# Changes to a nanobody against an actinomycete ribonuclease

The nanobody covered a patch of an actinomycete ribonuclease where several helices flank a β-strand. This surface mixes glutamine and glutamate side chains with hydrophobic ones.

Target sequence: MSRAANATLLPELRLAAQTGSRLIAGIDEVGRGALAGPVTVGVVVFDLRQLPQEVQSSGAGVWAPLDGVRDSKLLSAAARQQWQPSICDHAEAYSVQHSSPETIDAVGLTAALGAAGRAGLAAVHEQLGRPVDHVILDGVHDWLNAAVPVLTMPKADTQALSVACASVLAKVQRDGLMTQLAAEHPEFCWESNKGYGSAVHREAIRASGPTEHHRRSWSLGLEPLPGL

Starting binder: QLQLVESGGGLVQAGGSLRLSCTASGFYTAIGWFRQGPGKEREFVASIEVGVPKPYYADSVKGRFTISRDNAKNTLYLQMNSLKSEDTAVYYCATMLSFTPGLGSASGYDYWGKGTRVTVSS

Predicted complex (target, then binder):
Amino acid sequence: MSRAANATLLPELRLAAQTGSRLIAGIDEVGRGALAGPVTVGVVVFDLRQLPQEVQSSGAGVWAPLDGVRDSKLLSAAARQQWQPSICDHAEAYSVQHSSPETIDAVGLTAALGAAGRAGLAAVHEQLGRPVDHVILDGVHDWLNAAVPVLTMPKADTQALSVACASVLAKVQRDGLMTQLAAEHPEFCWESNKGYGSAVHREAIRASGPTEHHRRSWSLGLEPLPGL
Amino acid sequence: QLQLVESGGGLVQAGGSLRLSCTASGFYTAIGWFRQGPGKEREFVASIEVGVPKPYYADSVKGRFTISRDNAKNTLYLQMNSLKSEDTAVYYCATMLSFTPGLGSASGYDYWGKGTRVTVSS
């Protein structure tokens, strides 16, 4: 193979052929396993009737302006930031939504993801003036509980362009917010670890105690130091 | 849970200047100012998107107002120069949690301060 596999529109086009769907939303999350910061959900919608002729006729589902978008973990931070304007310019609608650590503590992670995902769908439905026809949701479990049809797809962020784009937007936005929070609490090194449980992050929790940005209902590994 | 506190409003003569502040904590992707004048609809004034250096301005304030943010203090400023009577309004700070198009639309902003009144006398 002359290059690593990039996400394409083939999954969206197959879903359209099978269901008659036109407006397809890709959805992915970031931050599920972090000790601090939100869980974040990206939503990207493509209108398959607006695609250039060559996307449909090539049989490969490659759309040139977004060719190179793939799993956000395989892109550098700089590449993800550079992709964001192109994704926003070519998506029919998009949204990134967050559920705070306070919400995660109050309702649990799965419900917090569902709330963020449904808020993202509501935002794109407002942009479109109608519901999407179908969702492609990364993973095996439908945590979204949407009123529109949902196709779950394991590793969808490596296959479906809409999901790959959603993963990039979510990652850029969550990483930006974690960098903003790091200014308030520099001891946790959130600029680097993005709220995940690095050794530095766990040591800082032990030394300073958790903040309002930590998921305080979670086992943070854990006993408060006496007198702190 | 209230994370937005505006200050700096007051009475000022036409042609004068005033600086508004908004302290904001918590998560947001954009932060900005809106205003509502007597008998008018709420309108966009200016905003900053986190990670994007170029601010956005309503045409009615461009060249007169400057928005800026102190990242270390999570404080948003609105420097208002060459004030006119039509600038009389309650000024609201607002944050957008979502990343969604329409930075100039009030419907995209999730949290709002209580406002600070600016009165421009003739």
């Amino acid at each position: 193979m002359s290059r690593a596999a990039n996400a394409t529109l083939l999954p969206e086009l197959r879903l359209a052929a099978q269901t008659g769907s036109r407006l397809i939303a890709g959805i992915d999350e970031v931050g599920r396993g972090a000790l601090a910061g939100p869980v974040t959900v990206g939503v990207v919608v493509f209108d398959l009737r607006q695609l250039p002729q060559e996307v449909q006729s090539s049989g490969a589902g490659v759309w040139a302006p977004l060719d190179g978008v793939r799993d956000s973990k395989l892109l550098s931070a700089a590449a993800r930031q550079q992709w964001q304007p192109s994704i926003c310019d070519h998506a029919e609608a998009y949204s990134v939504q967050h559920s705070s650590p306070e919400t995660i503590d109050a309702v649990g992670l799965t419900a917090a993801l569902g709330a963020a995902g449904r808020a993202g769908l509501a935002a794109v439905h407002e942009q479109l003036g109608r519901p999407v026809d179908h969702v492609i949701l990364d993973g095996v479990h439908d945590w979204l509980n949407a009123a529109v049809p949902v196709l779950t797809m394991p590793k969808a962020d490596t296959q479906a362009l809409s999901v790959a784009c959603a993963s990039v937007l979510a990652k850029v936005q969550r990483d930006g917010l974690m960098t903003q929070l790091a200014a308030e609490h520099p001891e946790f090194c959130w600029e680097s670890n993005k709220g995940y449980g690095s050794a530095v992050h766990r040591e800082a929790i032990r030394a300073s105690g958790p903040t309002e940005h930590h998921r305080r209902s979670w086992s943070l590994g854990l006993e408060p130091l006496p007198g702190l | 849970q209230l994370q937005l506190v505006e200050s700096g409003g007051g009475l000022v003569q036409a042609g004068g200047s005033l600086r508004l502040s908004c302290t904001a904590s918590g998560f947001y992707t954009a932060i900005g100012w809106f205003r509502q004048g007597p008998g008018k609809e709420r309108e966009f004034v200016a905003s900053i998107e986190v990670g994007v250096p170029k601010p956005y301005y309503a045409d009615s304030v461009k060249g007169r107002f400057t928005i800026s943010r102190d990242n270390a203090k999570n404080t948003l400023y609105l420097q208002m120069n060459s004030l006119k009577s039509e600038d009389t309004a309650v000024y609201y700070c607002a944050t957008m949690l979502s990343f969604t198009p329409g930075l100039g639309s009030a419907s995209g902003y999730d949290y709002w301060g209580k406002g600070t009144r600016v009165t421009v006398s003739s």

All structures and binding effects here were computed, not measured, and remain predictions however plausible. Each step was compared with the parent sequence, the best design up to that point. Residues belong to the binder unless marked as the target's, and numbering runs sequentially along each chain, not by an antibody scheme.

## Step 1: T29I+V52T

Introduced into the binder, T29I+V52T lowered the predicted affinity. T29 had rested against target L177, while V52 had no stable partner. The variant could not be placed reliably on the target, so neither change could be singled out. The starting binder remained the parent sequence.

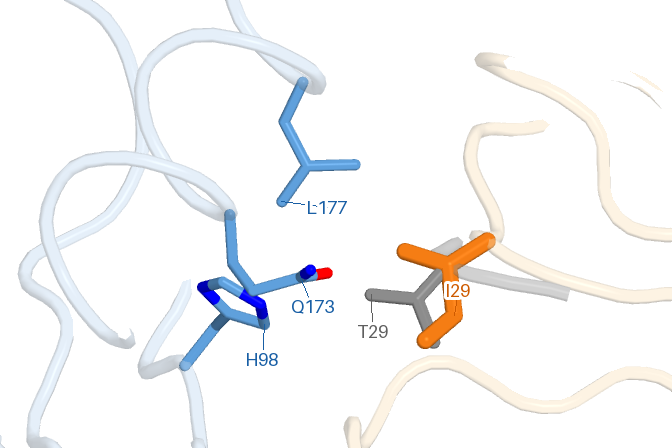
T29I beside target H98, Q173 and L177, with the old side chain in gray, the new one in orange and target residues in blue. These views use one predicted model apiece and draw its polar contacts as dashes; a bond that most other predictions lack is treated as absent in the text.

## Step 2: F99R

Swapping in F99R left a weaker predicted binder. F99 had nestled among target Q84, C88, Y94, V96 and Q173, its backbone hydrogen-bonded to that of target V96. With arginine, no dependable binding mode emerged, suggesting that a flexible, charged chain could not replace the ring in this partly hydrophobic site. F99 was kept.

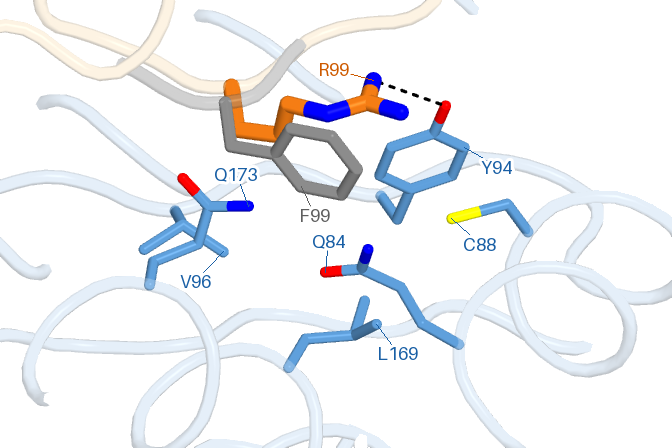
F99R among target Q84, C88, Y94, V96, L169 and Q173.

## Step 3: G102R+G108A

G102R+G108A improved predicted binding. Neither glycine had held a lasting contact, but R102 lay against target Q127, and T100 gained a hydrogen bond to the same residue. A108 did not engage the target. Arginine's reach seemed the likelier cause, although the changes were not tested apart. Both entered the parent sequence.

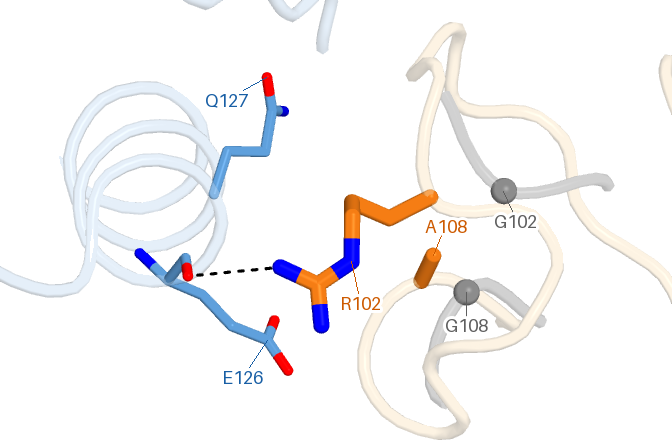
G102R+G108A, shown with target E126 and Q127.

## Step 4: T29L+F99Y

With T29L+F99Y introduced, the computed affinity fell sharply. T29 had only grazed target Q173, whereas F99 had filled its site beside target Y94 and V96. The variant's placement was uncertain. Tyrosine's hydroxyl may have fitted that site poorly, or leucine may have been too bulky. Both were dropped.

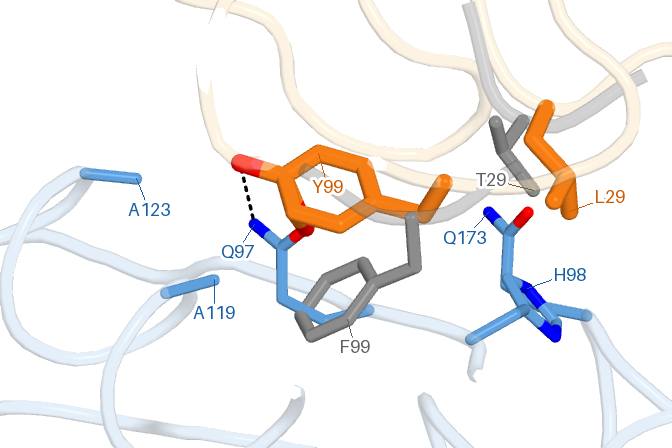
T29L+F99Y with target Q97, H98, A119, A123 and Q173, the old binder superimposed on the new pose.

## Step 5: E49D

Swapping in E49D made a stronger predicted binder. E49 had lacked a steady partner, while D49 hydrogen-bonded to target Q173. The charge was unchanged, so the shorter chain probably positioned the carboxylate better.

Elsewhere, the G26 backbone bonded to target E184, T29 met target H98, and V50 met target G176. T100 and R102 lost their contacts with target Q127. D49 was carried forward.

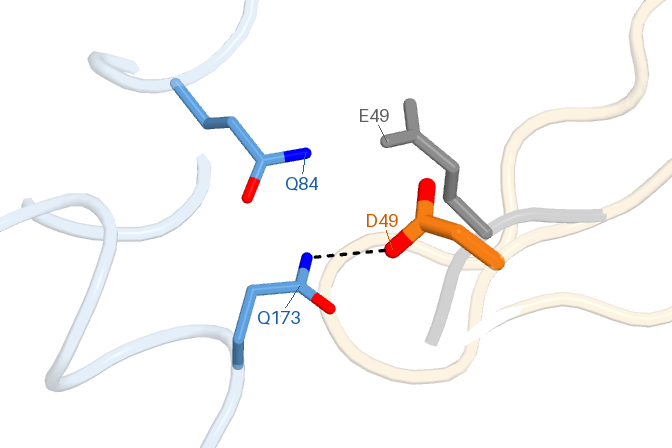
E49D with target Q84 and Q173, the old binder superimposed on the new pose.

## Step 6: A30I

A30I strengthened modelled binding. Neither alanine nor isoleucine touched the target consistently, so the effect was presumably indirect, perhaps through the shape of the loops. T29 went from resting on target H98 to hydrogen-bonding with it, L97 settled against the same histidine, and D49 added a hydrogen bond to target Q84. I30 was retained.

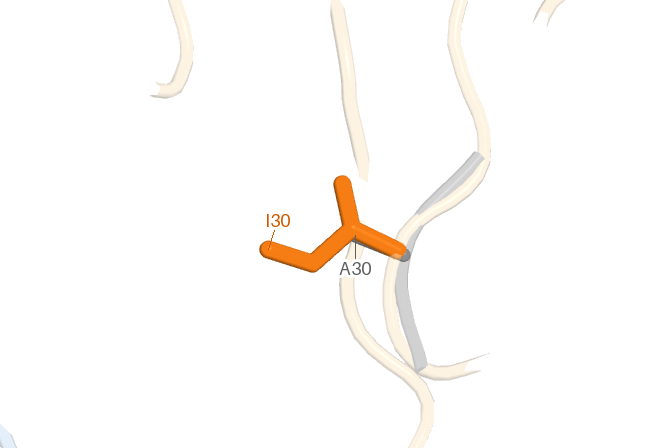
A30I, with no target residue near enough to draw.

## Step 7: D49H+F99Y

Introducing D49H+F99Y severely compromised the predicted affinity. It removed the carboxylate that had bonded to target Q84 and Q173 and added a hydroxyl to the closely packed F99 ring. No trustworthy complex resulted. Tyrosine again accompanied a large loss, but was not isolated as its cause. The parent sequence stood.

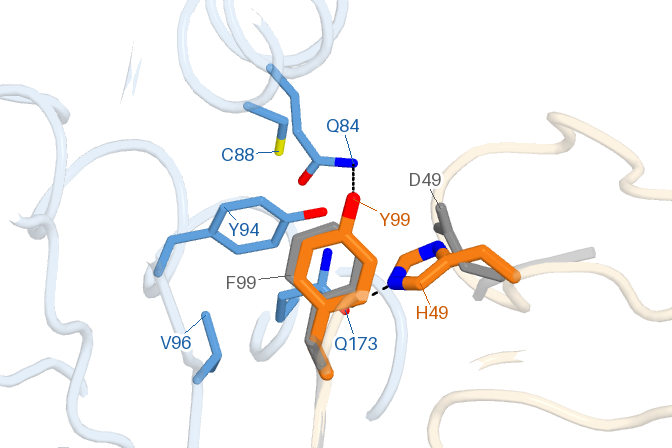
D49H+F99Y among target Q84, C88, Y94, V96 and Q173.

## Step 8: G51A+S105L

With G51A+S105L swapped in, the binder was expected to bind more tightly. G51 had made a backbone hydrogen bond to target Q81; A51 instead sat against target V172 and Q173, plausibly a good fit for a methyl group. Position 105 had no stable contact before or after.

R102 regained target Q127 and bonded to the backbone of target E126, while F27 left target P38 and V50 left target G176. Both changes were kept, their separate shares unknown.

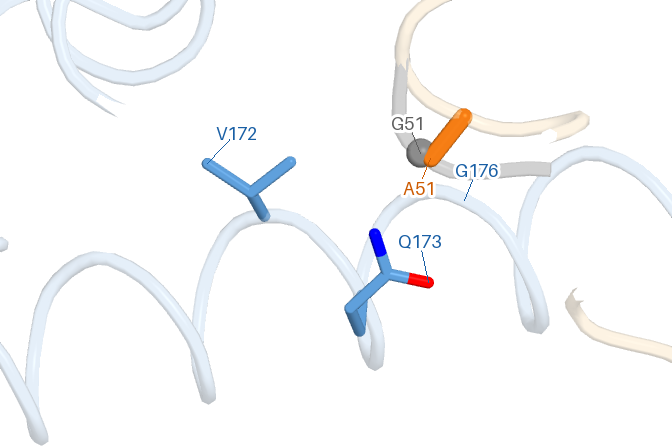
G51A beside target V172, Q173 and G176.

## Step 9: T29M+D49K+S98Q+T100P

T29M+D49K+S98Q+T100P greatly weakened predicted binding. D49 had hydrogen-bonded to target Q84 and Q173, and S98 to target Q97, while both threonines made only glancing contacts. The variant found no reliable position. Charge reversal, longer side chains or a proline constraining the backbone next to F99 could each have contributed. None was kept.

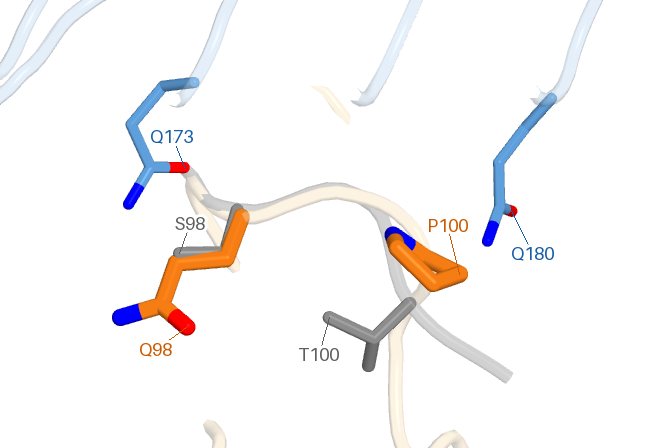
S98Q+T100P with target Q173 and Q180, the old binder superimposed on the new pose.

## Step 10: K54T

Introduced alone, K54T left the predicted affinity about the same. Neither residue engaged the target steadily. F27 lost a contact with target H213, and R102 its bond to the backbone of target E126, at little apparent cost. The parent sequence stayed as it was.

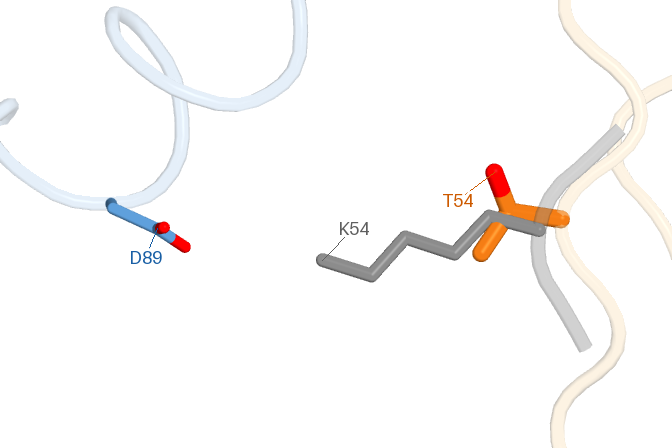
K54T, shown with target D89.

## Step 11: A51V+V52S

Swapping in A51V+V52S produced a far weaker predicted binder. V51 still met target V172 and Q173 and also reached target G176. Position 52 traded packing against target Q81 for a hydrogen bond to target Q84, and F27 regained target P38.

However, D49 lost its bonds to target Q84 and Q173, and R102 its bond to target E126. Valine may have crowded D49 out, or serine may have competed for its partner. The pair was discarded.

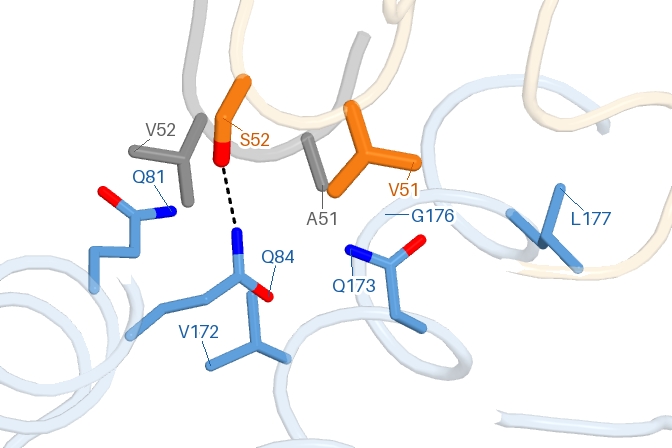
A51V+V52S among target Q81, Q84, V172, Q173, G176 and L177.

## Step 12: V52T+P53G+K54T+G104R

V52T+P53G+K54T+G104R improved computed binding. V52 had leaned on target Q81, whereas T52 only brushed target Q81, Q84 and V172. The other changed positions had no lasting contacts in either form, so direct contacts did not explain the gain.

Replacing proline with glycine may have let the binder settle differently: F27 exchanged target H213 for target P38, T100 rested on target S95, and R102 lay along target E126. All four changes joined the parent sequence.

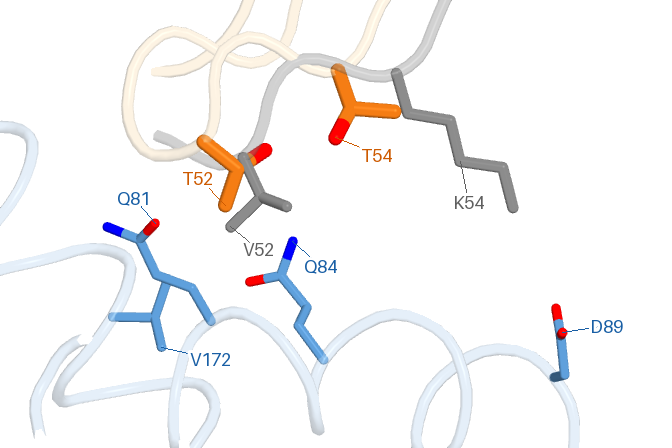
V52T+K54T with target Q81, Q84, D89 and V172.

## Step 13: A51N+S98K

Once introduced, A51N+S98K gave a much lower predicted affinity. A51 had fitted against target V172 and Q173, and S98 had bonded to target Q97. Both replacements were larger and may have lacked room, but the modelled complex was too uncertain to tell. Neither was carried forward.

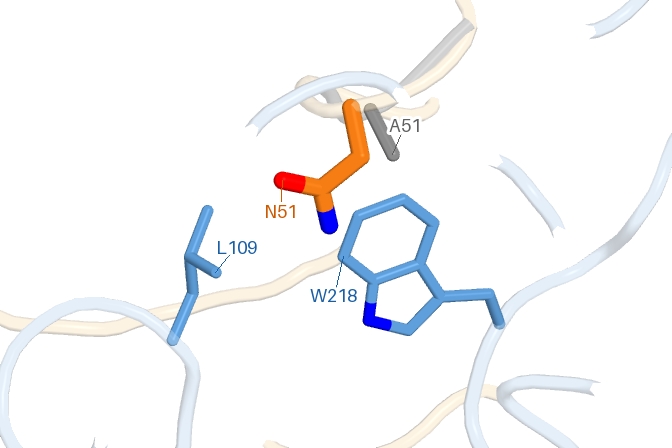
A51N with target L109 and W218, the old binder superimposed on the new pose.

## Step 14: D49L

Swapping in D49L left the binder weaker in the prediction. Leucine merely skimmed target Q84 and Q173, where aspartate had made hydrogen bonds. The two side chains branch alike, so the loss pointed to the carboxylate's ability to accept bonds from glutamine amides. D49 stayed.

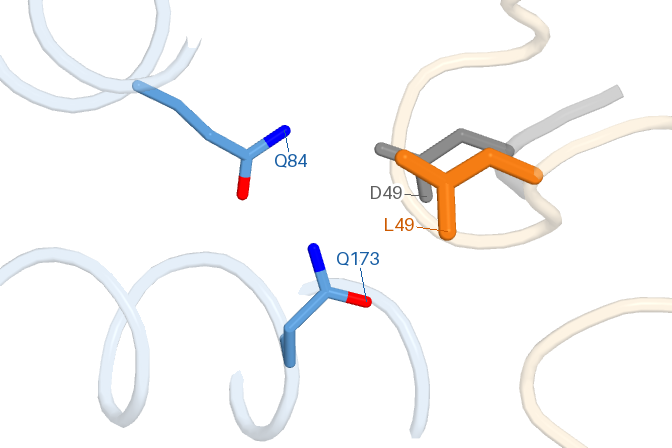
D49L beside target Q84 and Q173.

## Step 15: T29V+R102Y

T29V+R102Y weakened predicted binding. Lacking the threonine hydroxyl, V29 lost the hydrogen bond to target H98 and only grazed target H98 and Q173. Y102 rested on target Q127, giving up the arginine's salt bridge with target E126. L97 also parted from target H98, and T100 from target S95. Either change could have been responsible, and both were dropped.

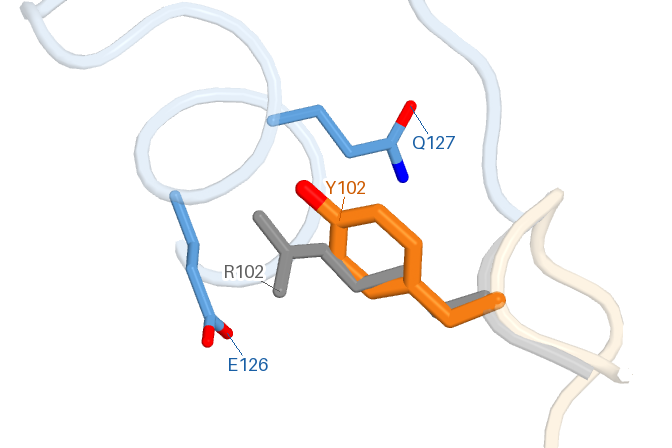
R102Y beside target E126 and Q127.

## The final design

The best design came from step 12 and carried A30I+E49D+G51A+V52T+P53G+K54T+G102R+G104R+S105L+G108A. It was predicted to bind far better than the starting binder, with a confidently modelled interface.

Final binder: QLQLVESGGGLVQAGGSLRLSCTASGFYTIIGWFRQGPGKEREFVASIDVATGTPYYADSVKGRFTISRDNAKNTLYLQMNSLKSEDTAVYYCATMLSFTPRLRLASAYDYWGKGTRVTVSS

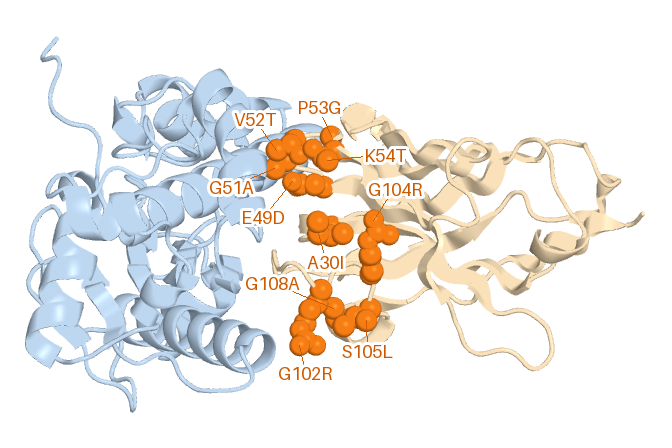
The final complex, with the target in pale blue, the binder in pale orange and side chains that differ from the start as orange spheres.

## What this target wants from a binder

The predictions favored phenylalanine at 99, packed beside target Y94 and paired through its backbone with target V96. They also favored aspartate at 49, bonded to target Q84 and Q173, over either glutamate or leucine. Isoleucine at 30 helped without a direct contact.

Evidence from combined changes was less certain. It favored a small alanine at 51 against target V172, threonine at 29 for target H98, serine at 98 for target Q97, and arginine at 102 for target E126. Among the positions never varied, F27 covered target P38, L177 and L181, Y28 and V50 met target Q180, and P101 met target Y94 and Q127.

The predictions argued against arginine at 99 and against combinations containing tyrosine at 99, larger residues at 51 or 98, or nonpolar ones at 29. Added packing was not favored when it came with the loss of the D49 hydrogen bonds.